A leucine near the end of a helix offers a binder both a greasy side chain and a backbone to hydrogen-bond with. It belongs to GlxA, a putative helix-turn-helix transcriptional regulator from Streptomyces, targeted here by a 71-residue minibinder. Every structure and every effect on binding below comes from computation, not experiment.

Target: MEEDLGRDAALTIARHLVVFLRRPGNQAQFSAQLAAQTAHREPLRDVQRFITERPDADLSVEALATRARLSPRHFARAFRSETGMTPGRYVDRIRLEHARRLLEDTADGIEEISRTSGYGTPEAMRRAFVKTLGTPPAEYRRRFRTATTS

Starting binder: MSERERENRRLLRAYLRIFLESARNGQLYIGFFAARELRRIGLEEEARWFRELAYGEREEAIEAIKARLRQ

Co-folded model of the target and the binder:
Amino acid sequence: MEEDLGRDAALTIARHLVVFLRRPGNQAQFSAQLAAQTAHREPLRDVQRFITERPDADLSVEALATRARLSPRHFARAFRSETGMTPGRYVDRIRLEHARRLLEDTADGIEEISRTSGYGTPEAMRRAFVKTLGTPPAEYRRRFRTATTS
Amino acid sequence: MSERERENRRLLRAYLRIFLESARNGQLYIGFFAARELRRIGLEEEARWFRELAYGEREEAIEAIKARLRQ
Repeated sequence: MEEDLGRDAALTIARHLVVFLRRPGNQAQFSAQLAAQTAHREPLRDVQRFITERPDADLSVEALATRARLSPRHFARAFRSETGMTPGRYVDRIRLEHARRLLEDTADGIEEISRTSGYGTPEAMRRAFVKTLGTPPAEYRRRFRTATTS
Repeated sequence: MSERERENRRLLRAYLRIFLESARNGQLYIGFFAARELRRIGLEEEARWFRELAYGEREEAIEAIKARLRQ
């Protein structure tokens, strides 16, 4: 059973950080990054929570940087240091997970899911699903329901 | 090792092979279905690993699965 998106996203982020920190050679770099990140930790954690809670919001690098009170370039560097991935990849990941859970857990239509997950249109969501997962959203739902009703 | 542990290891290896073939075919979504079954039988860390790969890059997933199967 999958937890809600907020908790799953937090656990996913934590696991990525653990994997990143375990890489050879990262201990010395991590110590320097930890000291530098102390000043930015709370704004960056707020951005991560916001992405999870509002995948349908304006999540452009500019908007997220403004929320963190950083320039876009400083934000992108700090975010990558904190999470191990670019803001764009992080947003894409969270939106995809949000849509995937709705396809599994609800009867909501494709148009509604595309809006609430932040894709805006069914076509944008379809492109993301095909690119990353190799199947369109409607087909994903059909296959999921067949696998779980048997 | 117990009979259940031996069976779980055999099942994990079967799911690894299924996921590998699906990843080669560009169907990473299969990893979510395998993860659901792995979680159902109590292999939660393995299920999480499958989900992480399903969201990732195809070639990285293929290499990771191959490496795991060699263990």

That leucine is L133. From binder helix 2, L28 and Y29 bond to its backbone, F32 lies against it and R100, and F33 meets Y140, R143 and F144. From helix 3, E52 pairs with R93, and Y55 rests on R93, L96 and E97. Residues numbered above 71 are always the target's; lower ones are the binder's unless noted. Each candidate is compared with the parent, the best design so far, and only an improvement replaces it.

## Candidate 1

Problem: What consequence does F33Y have for binding?

Solution: Predicted binding becomes far weaker, and no reliable pose emerges. F33 packs against Y140, R143 and F144, a patch that may have little room for an added hydroxyl.

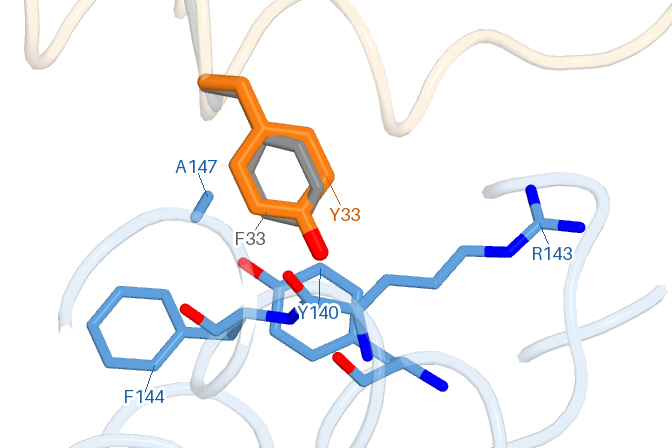
F33Y overlaid on the parent's pose near Y140, R143 and F144, with the old side chain gray, the new orange and the target blue. Dashes in these pictures mark polar contacts in a single prediction; the discussion ignores those that don't recur across predictions.

## Candidate 2

Problem: Does Q27H make the association less stable?

Solution: Yes, it is predicted to be less stable. In a binder loop, Q27 grazes L133, G134 and R143. Histidine grazes only the first two and the pose shifts, though such faint contacts explain little.

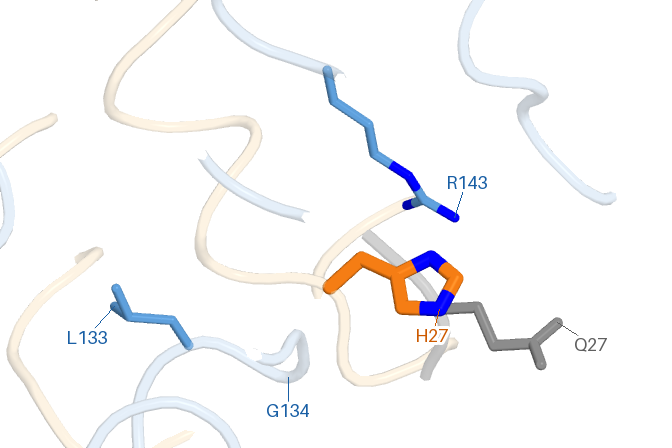
Q27H beside L133, G134 and R143.

## Candidate 3

Problem: If the parent acquires Y29A/F32R, which way does binding move?

Solution: Sharply downward in the prediction, leaving no credible pose. Alanine removes a ring that touches L133, T135, Y140 and R143, while arginine brings positive charge toward R100. Either could be responsible.

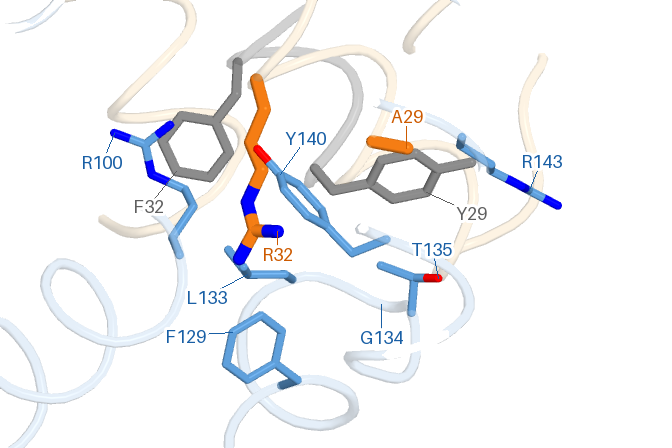
Y29A/F32R on the parent's pose, near R100, L133 and Y140.

## Candidate 4

Problem: True or false: L28I/Y55F costs the binder some binding.

Solution: True, the computed loss is large and the pose uncertain. Isoleucine branches close to the backbone that bonds to L133, and phenylalanine lacks the hydroxyl Y55 offers E97 and R100. This candidate cannot separate the two effects.

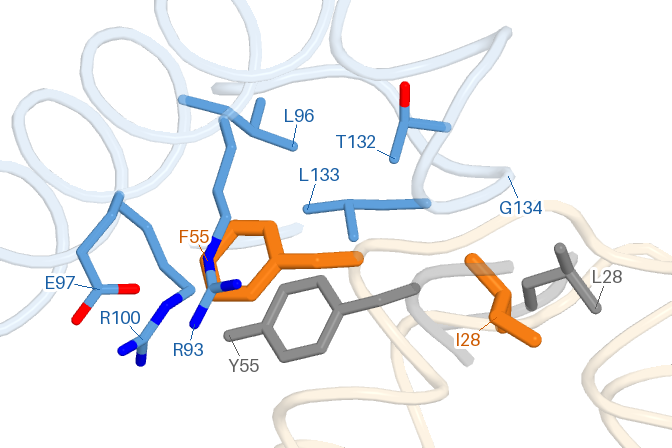
L28I/Y55F with E97, R100 and L133.

## Candidate 5

Problem: How does F33N/E52D affect binding?

Solution: It is expected to become much weaker, with no dependable pose. Asparagine puts a small polar group where a ring met Y140 and F144, and the shorter aspartate may struggle to reach R93.

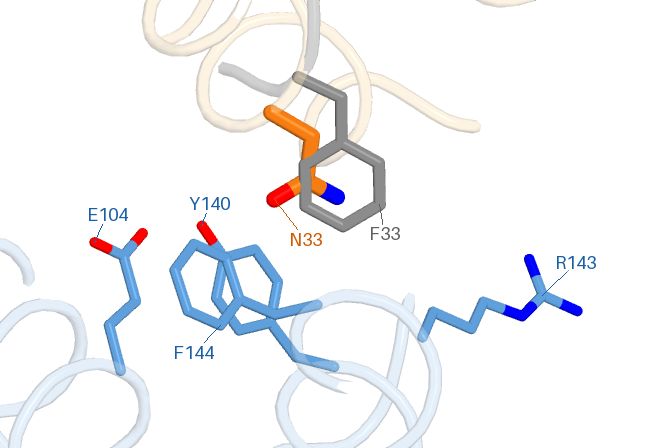
F33N on the parent's pose, facing Y140, R143 and F144.

## Candidate 6

Problem: Does R39W destabilize the complex?

Solution: Yes, modelled stability falls. R39, in helix 2, hydrogen-bonds to the backbone of the target's M1, whereas tryptophan finds no lasting partner. The pose shifts, and a new salt bridge from E60 to R89 evidently does not compensate.

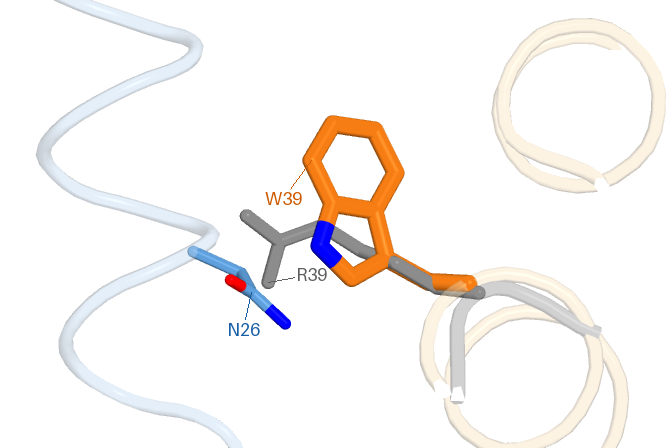
R39W near the target's N26, with the parent laid onto the new pose.

## Candidate 7

Problem: Suppose the parent takes on L28P. Where does binding go?

Solution: Probably nowhere; the prediction stays about flat. Proline has no amide hydrogen, and the backbone bond to L133 disappears. Its ring packs on L133 in a shifted pose, perhaps offsetting the loss. The parent keeps leucine.

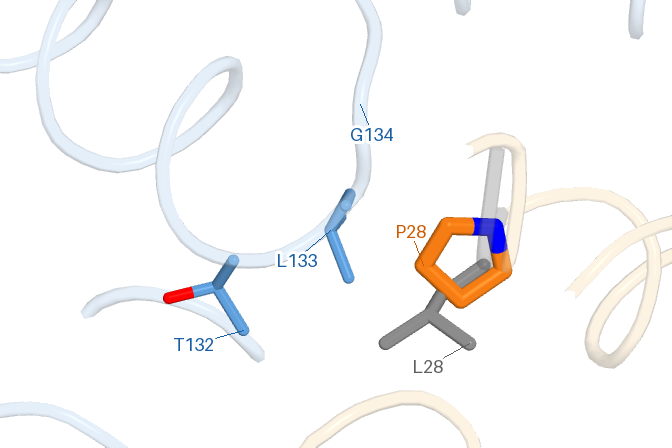
L28P beside T132, L133 and G134.

## Candidate 8

Problem: True or false: Y29W/R39E sacrifices binding.

Solution: False; predicted binding improves, and this becomes the parent. W29 loses tyrosine's hydrogen bond to R143 but keeps the backbone bond to L133 and the packing on L133, T135, Y140 and R143. E39 gives up the bond to the target's M1. Meanwhile Q27 bonds to the backbone of G134, F32 reaches Y140 and F33 reaches A147. The broader ring may seat helix 2 better, but neither substitution is tested alone.

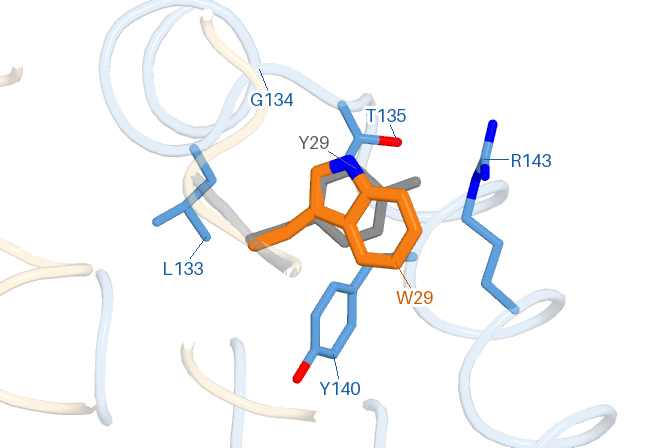
Y29W among L133, T135, Y140 and R143.

## Candidate 9

Problem: What does Y55F alone do to binding?

Solution: Computed binding becomes far weaker, and the pose cannot be trusted. In this parent, Y55 packs on R93, L96, E97 and R100 and hydrogen-bonds to R100. Only the hydroxyl is removed, so it appears to anchor helix 3. Its loss could also account for candidate 4.

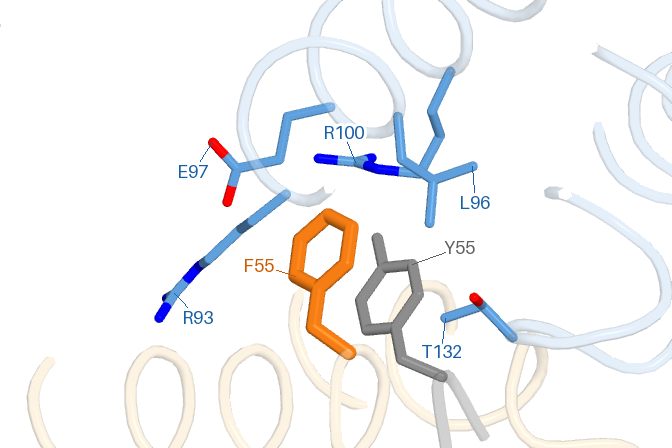
Y55F against R93, L96, E97 and R100.

## Candidate 10

Problem: Is the association less stable with W29A?

Solution: Yes, much less by prediction, with no convincing pose. Alanine could still make the backbone bond to L133, but cannot span L133, T135, Y140 and R143. The ring's packing therefore seems central.

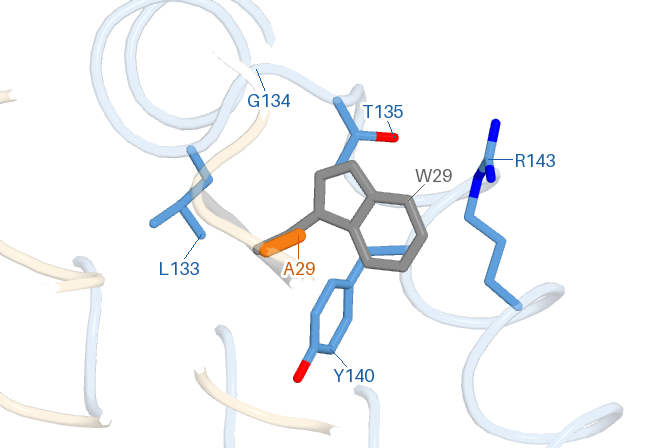
W29A on the parent's pose, near L133, T135, Y140 and R143.

## Candidate 11

Problem: If the parent gains G31A/F33I, which direction does binding take?

Solution: Upward in the model, so both substitutions carry forward. As the pose shifts, I33 keeps F144 and A147 but leaves Y140 and R143. Neither glycine nor alanine at 31 holds a target contact, although alanine generally steadies a helix. The gain could come from that, from isoleucine's compact fit, or from both.

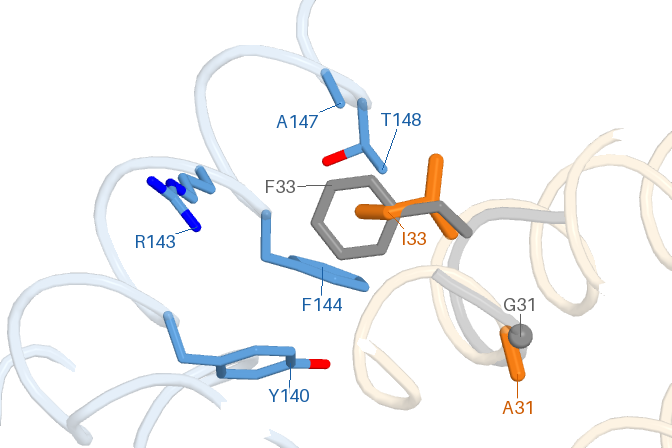
G31A/F33I near Y140, F144 and A147.

## Candidate 12

Problem: True or false: F32L costs binding.

Solution: True, a great deal is predicted to be lost. Leucine still touches R100, L133 and Y140, but the pose shifts: Y55 meets L133 and I33 leaves A147. A flat ring probably fills this space in a way that a smaller, branched side chain cannot.

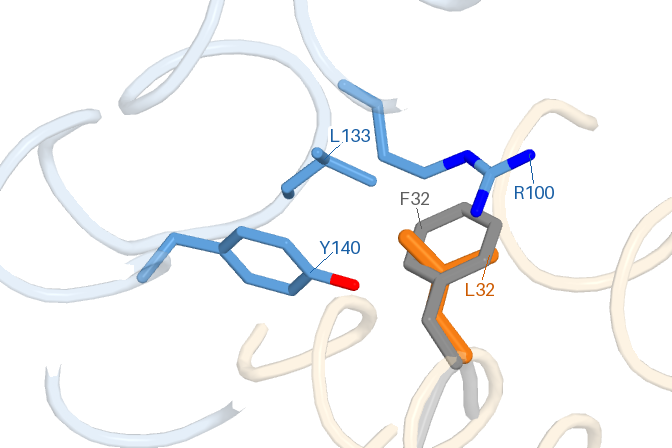
F32L among R100, L133 and Y140, with the parent laid onto the new pose.

## Candidate 13

Problem: What follows for binding from Q27V/F32L?

Solution: It is computed to be far weaker, with no settled pose. Q27 only brushes L133 and R143, while F32 packs on R100, L133 and Y140. F32L is already damaging alone, and valine offers no rescue.

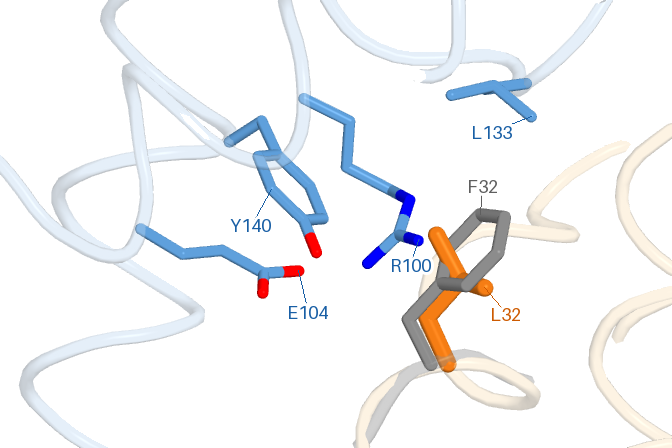
F32L on the parent's pose, near R100, L133 and Y140.

## Candidate 14

Problem: Does I33W make the complex less stable?

Solution: Yes, predicted stability drops. Tryptophan packs on A147 and bonds to its backbone, but gives up F144. In the shifted pose, W29 loses its packing on L133 and F32 loses Y140, suggesting that bulk here pushes the neighbours out of place.

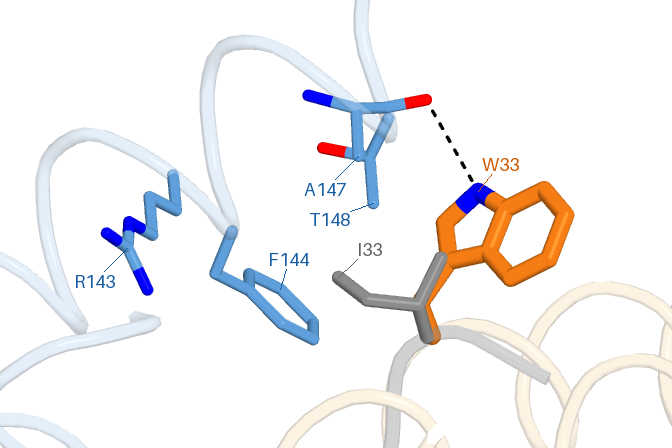
I33W beside F144, A147 and T148.

## Candidate 15

Problem: Were the parent to acquire L28M, how would binding move?

Solution: Upward, the model suggests, making this the new parent. Both residues bond to the backbone of L133 and pack against it, so the contacts do not explain the gain. Flexible methionine may simply fit more closely.

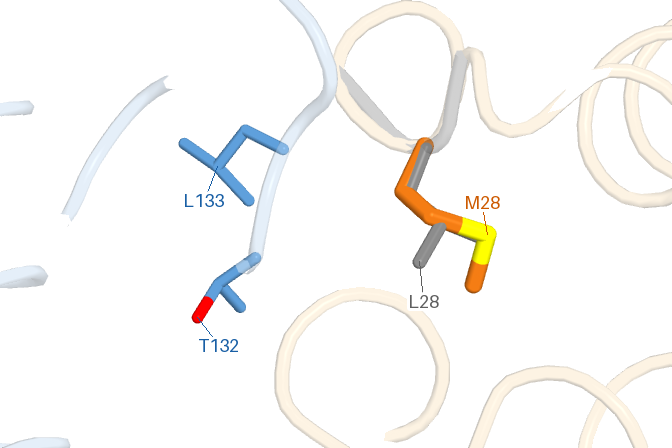
L28M beside T132 and L133.

## Candidate 16

Problem: True or false: W29D/Y55I gives up binding.

Solution: True, and the predicted loss is large. D29 keeps the backbone bond, hydrogen-bonds to T135 and forms a salt bridge with R143, to which Q27 now also bonds. Yet D29 no longer packs on L133 or R143, and I55 touches only E97, losing R93, L96 and the bond to R100. New polar contacts apparently cannot replace the two rings.

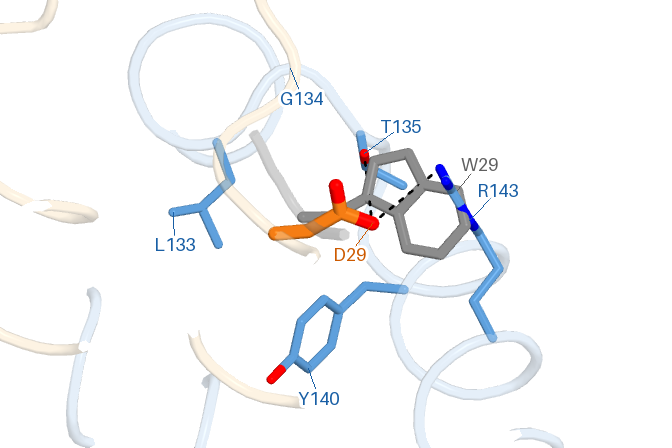
W29D with L133, T135, Y140 and R143.

## Candidate 17

Problem: What consequence does R48E/R51E have for binding?

Solution: Essentially none is predicted, so the parent stays. In helix 3, position 48 has no persistent target contact either way, while E51 turns a like-charge encounter with R100 into a salt bridge. The pose shifts and E57 pairs with R89. Exposed charge pairs often yield little because water competes for them, which may apply here.

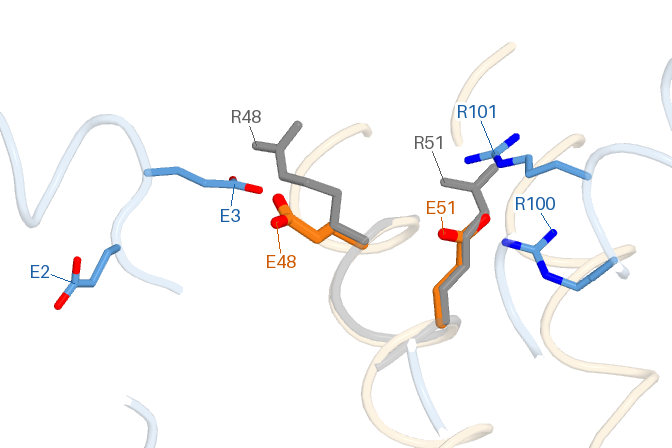
R48E/R51E near the target's E2, E3, R100 and R101.

## Candidate 18

Problem: Does M28L/W29E loosen the association?

Solution: Yes, modelled stability falls steeply and no firm pose is found. Returning to leucine undoes an earlier gain, but earlier parents dock well with it. The likelier main cause is glutamate replacing the ring that covers L133, T135, Y140 and R143.

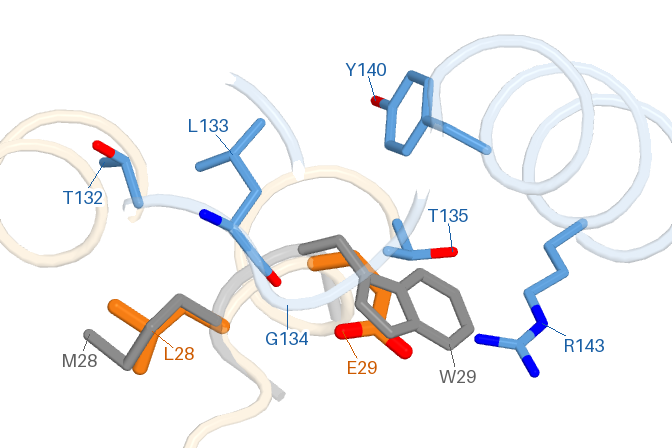
M28L/W29E on the parent's pose, near L133, T135 and R143.

## Candidate 19

Problem: If the parent receives W29A/F32E, where does binding head?

Solution: Far downward in the prediction, without a reliable pose. Both rings that pack on L133 and Y140 are gone. Glutamate might pair with R100, but is poorly suited to those greasy neighbours, and W29A alone is already very costly in an earlier parent.

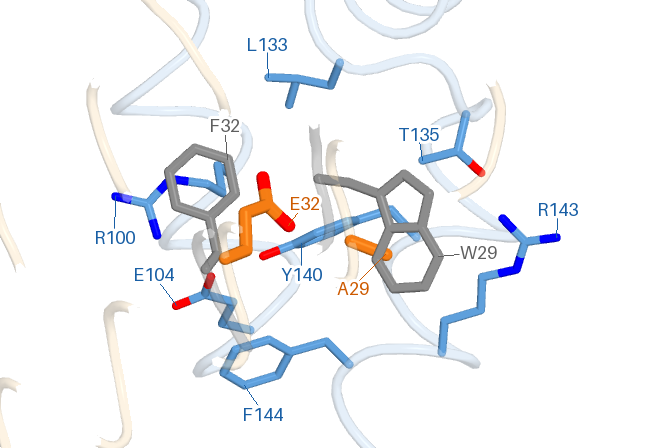
W29A/F32E on the parent's pose, near R100, L133 and Y140.

## The resulting design

The best design is candidate 15, carrying L28M/Y29W/G31A/F33I/R39E. It is predicted to bind far better than the starting binder, with a confidently modelled interface.

Final binder: MSERERENRRLLRAYLRIFLESARNGQMWIAFIAARELERIGLEEEARWFRELAYGEREEAIEAIKARLRQ

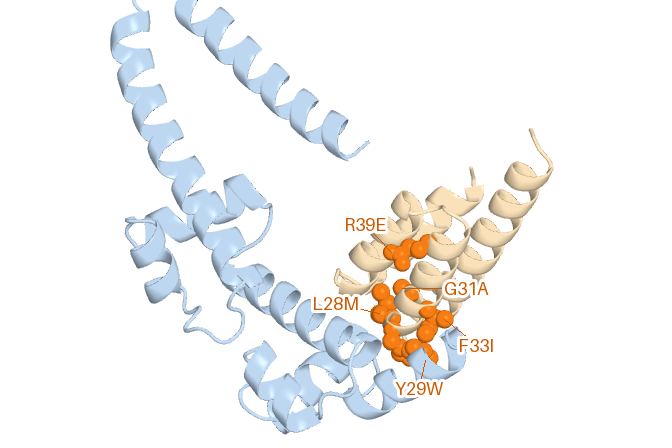
The final complex, with the target pale blue, the binder pale orange and the substituted side chains as orange spheres.

## What the target wants

The predictions favor aromatic packing around the target's L133 and Y140. Binder position 29 does best with a large ring, tryptophan in the best design, and position 32 with phenylalanine. Methionine is preferred at 28, where the backbone, like that of 29, bonds to L133. Position 33 suits a moderate hydrophobic side chain against F144 and A147, such as isoleucine, tested alongside alanine at 31. On helix 3, position 55 needs tyrosine, whose hydroxyl reaches R100.

Salt bridges from R36 to E104 and from E52 to R93 flank this core, though neither is tested alone. The predictions argue against small or charged residues at 29 and 32, tyrosine or tryptophan at 33, and removing the hydroxyl at 55. Added salt bridges bring no net computed gain in any candidate here, and are a poor trade for a well-packed ring.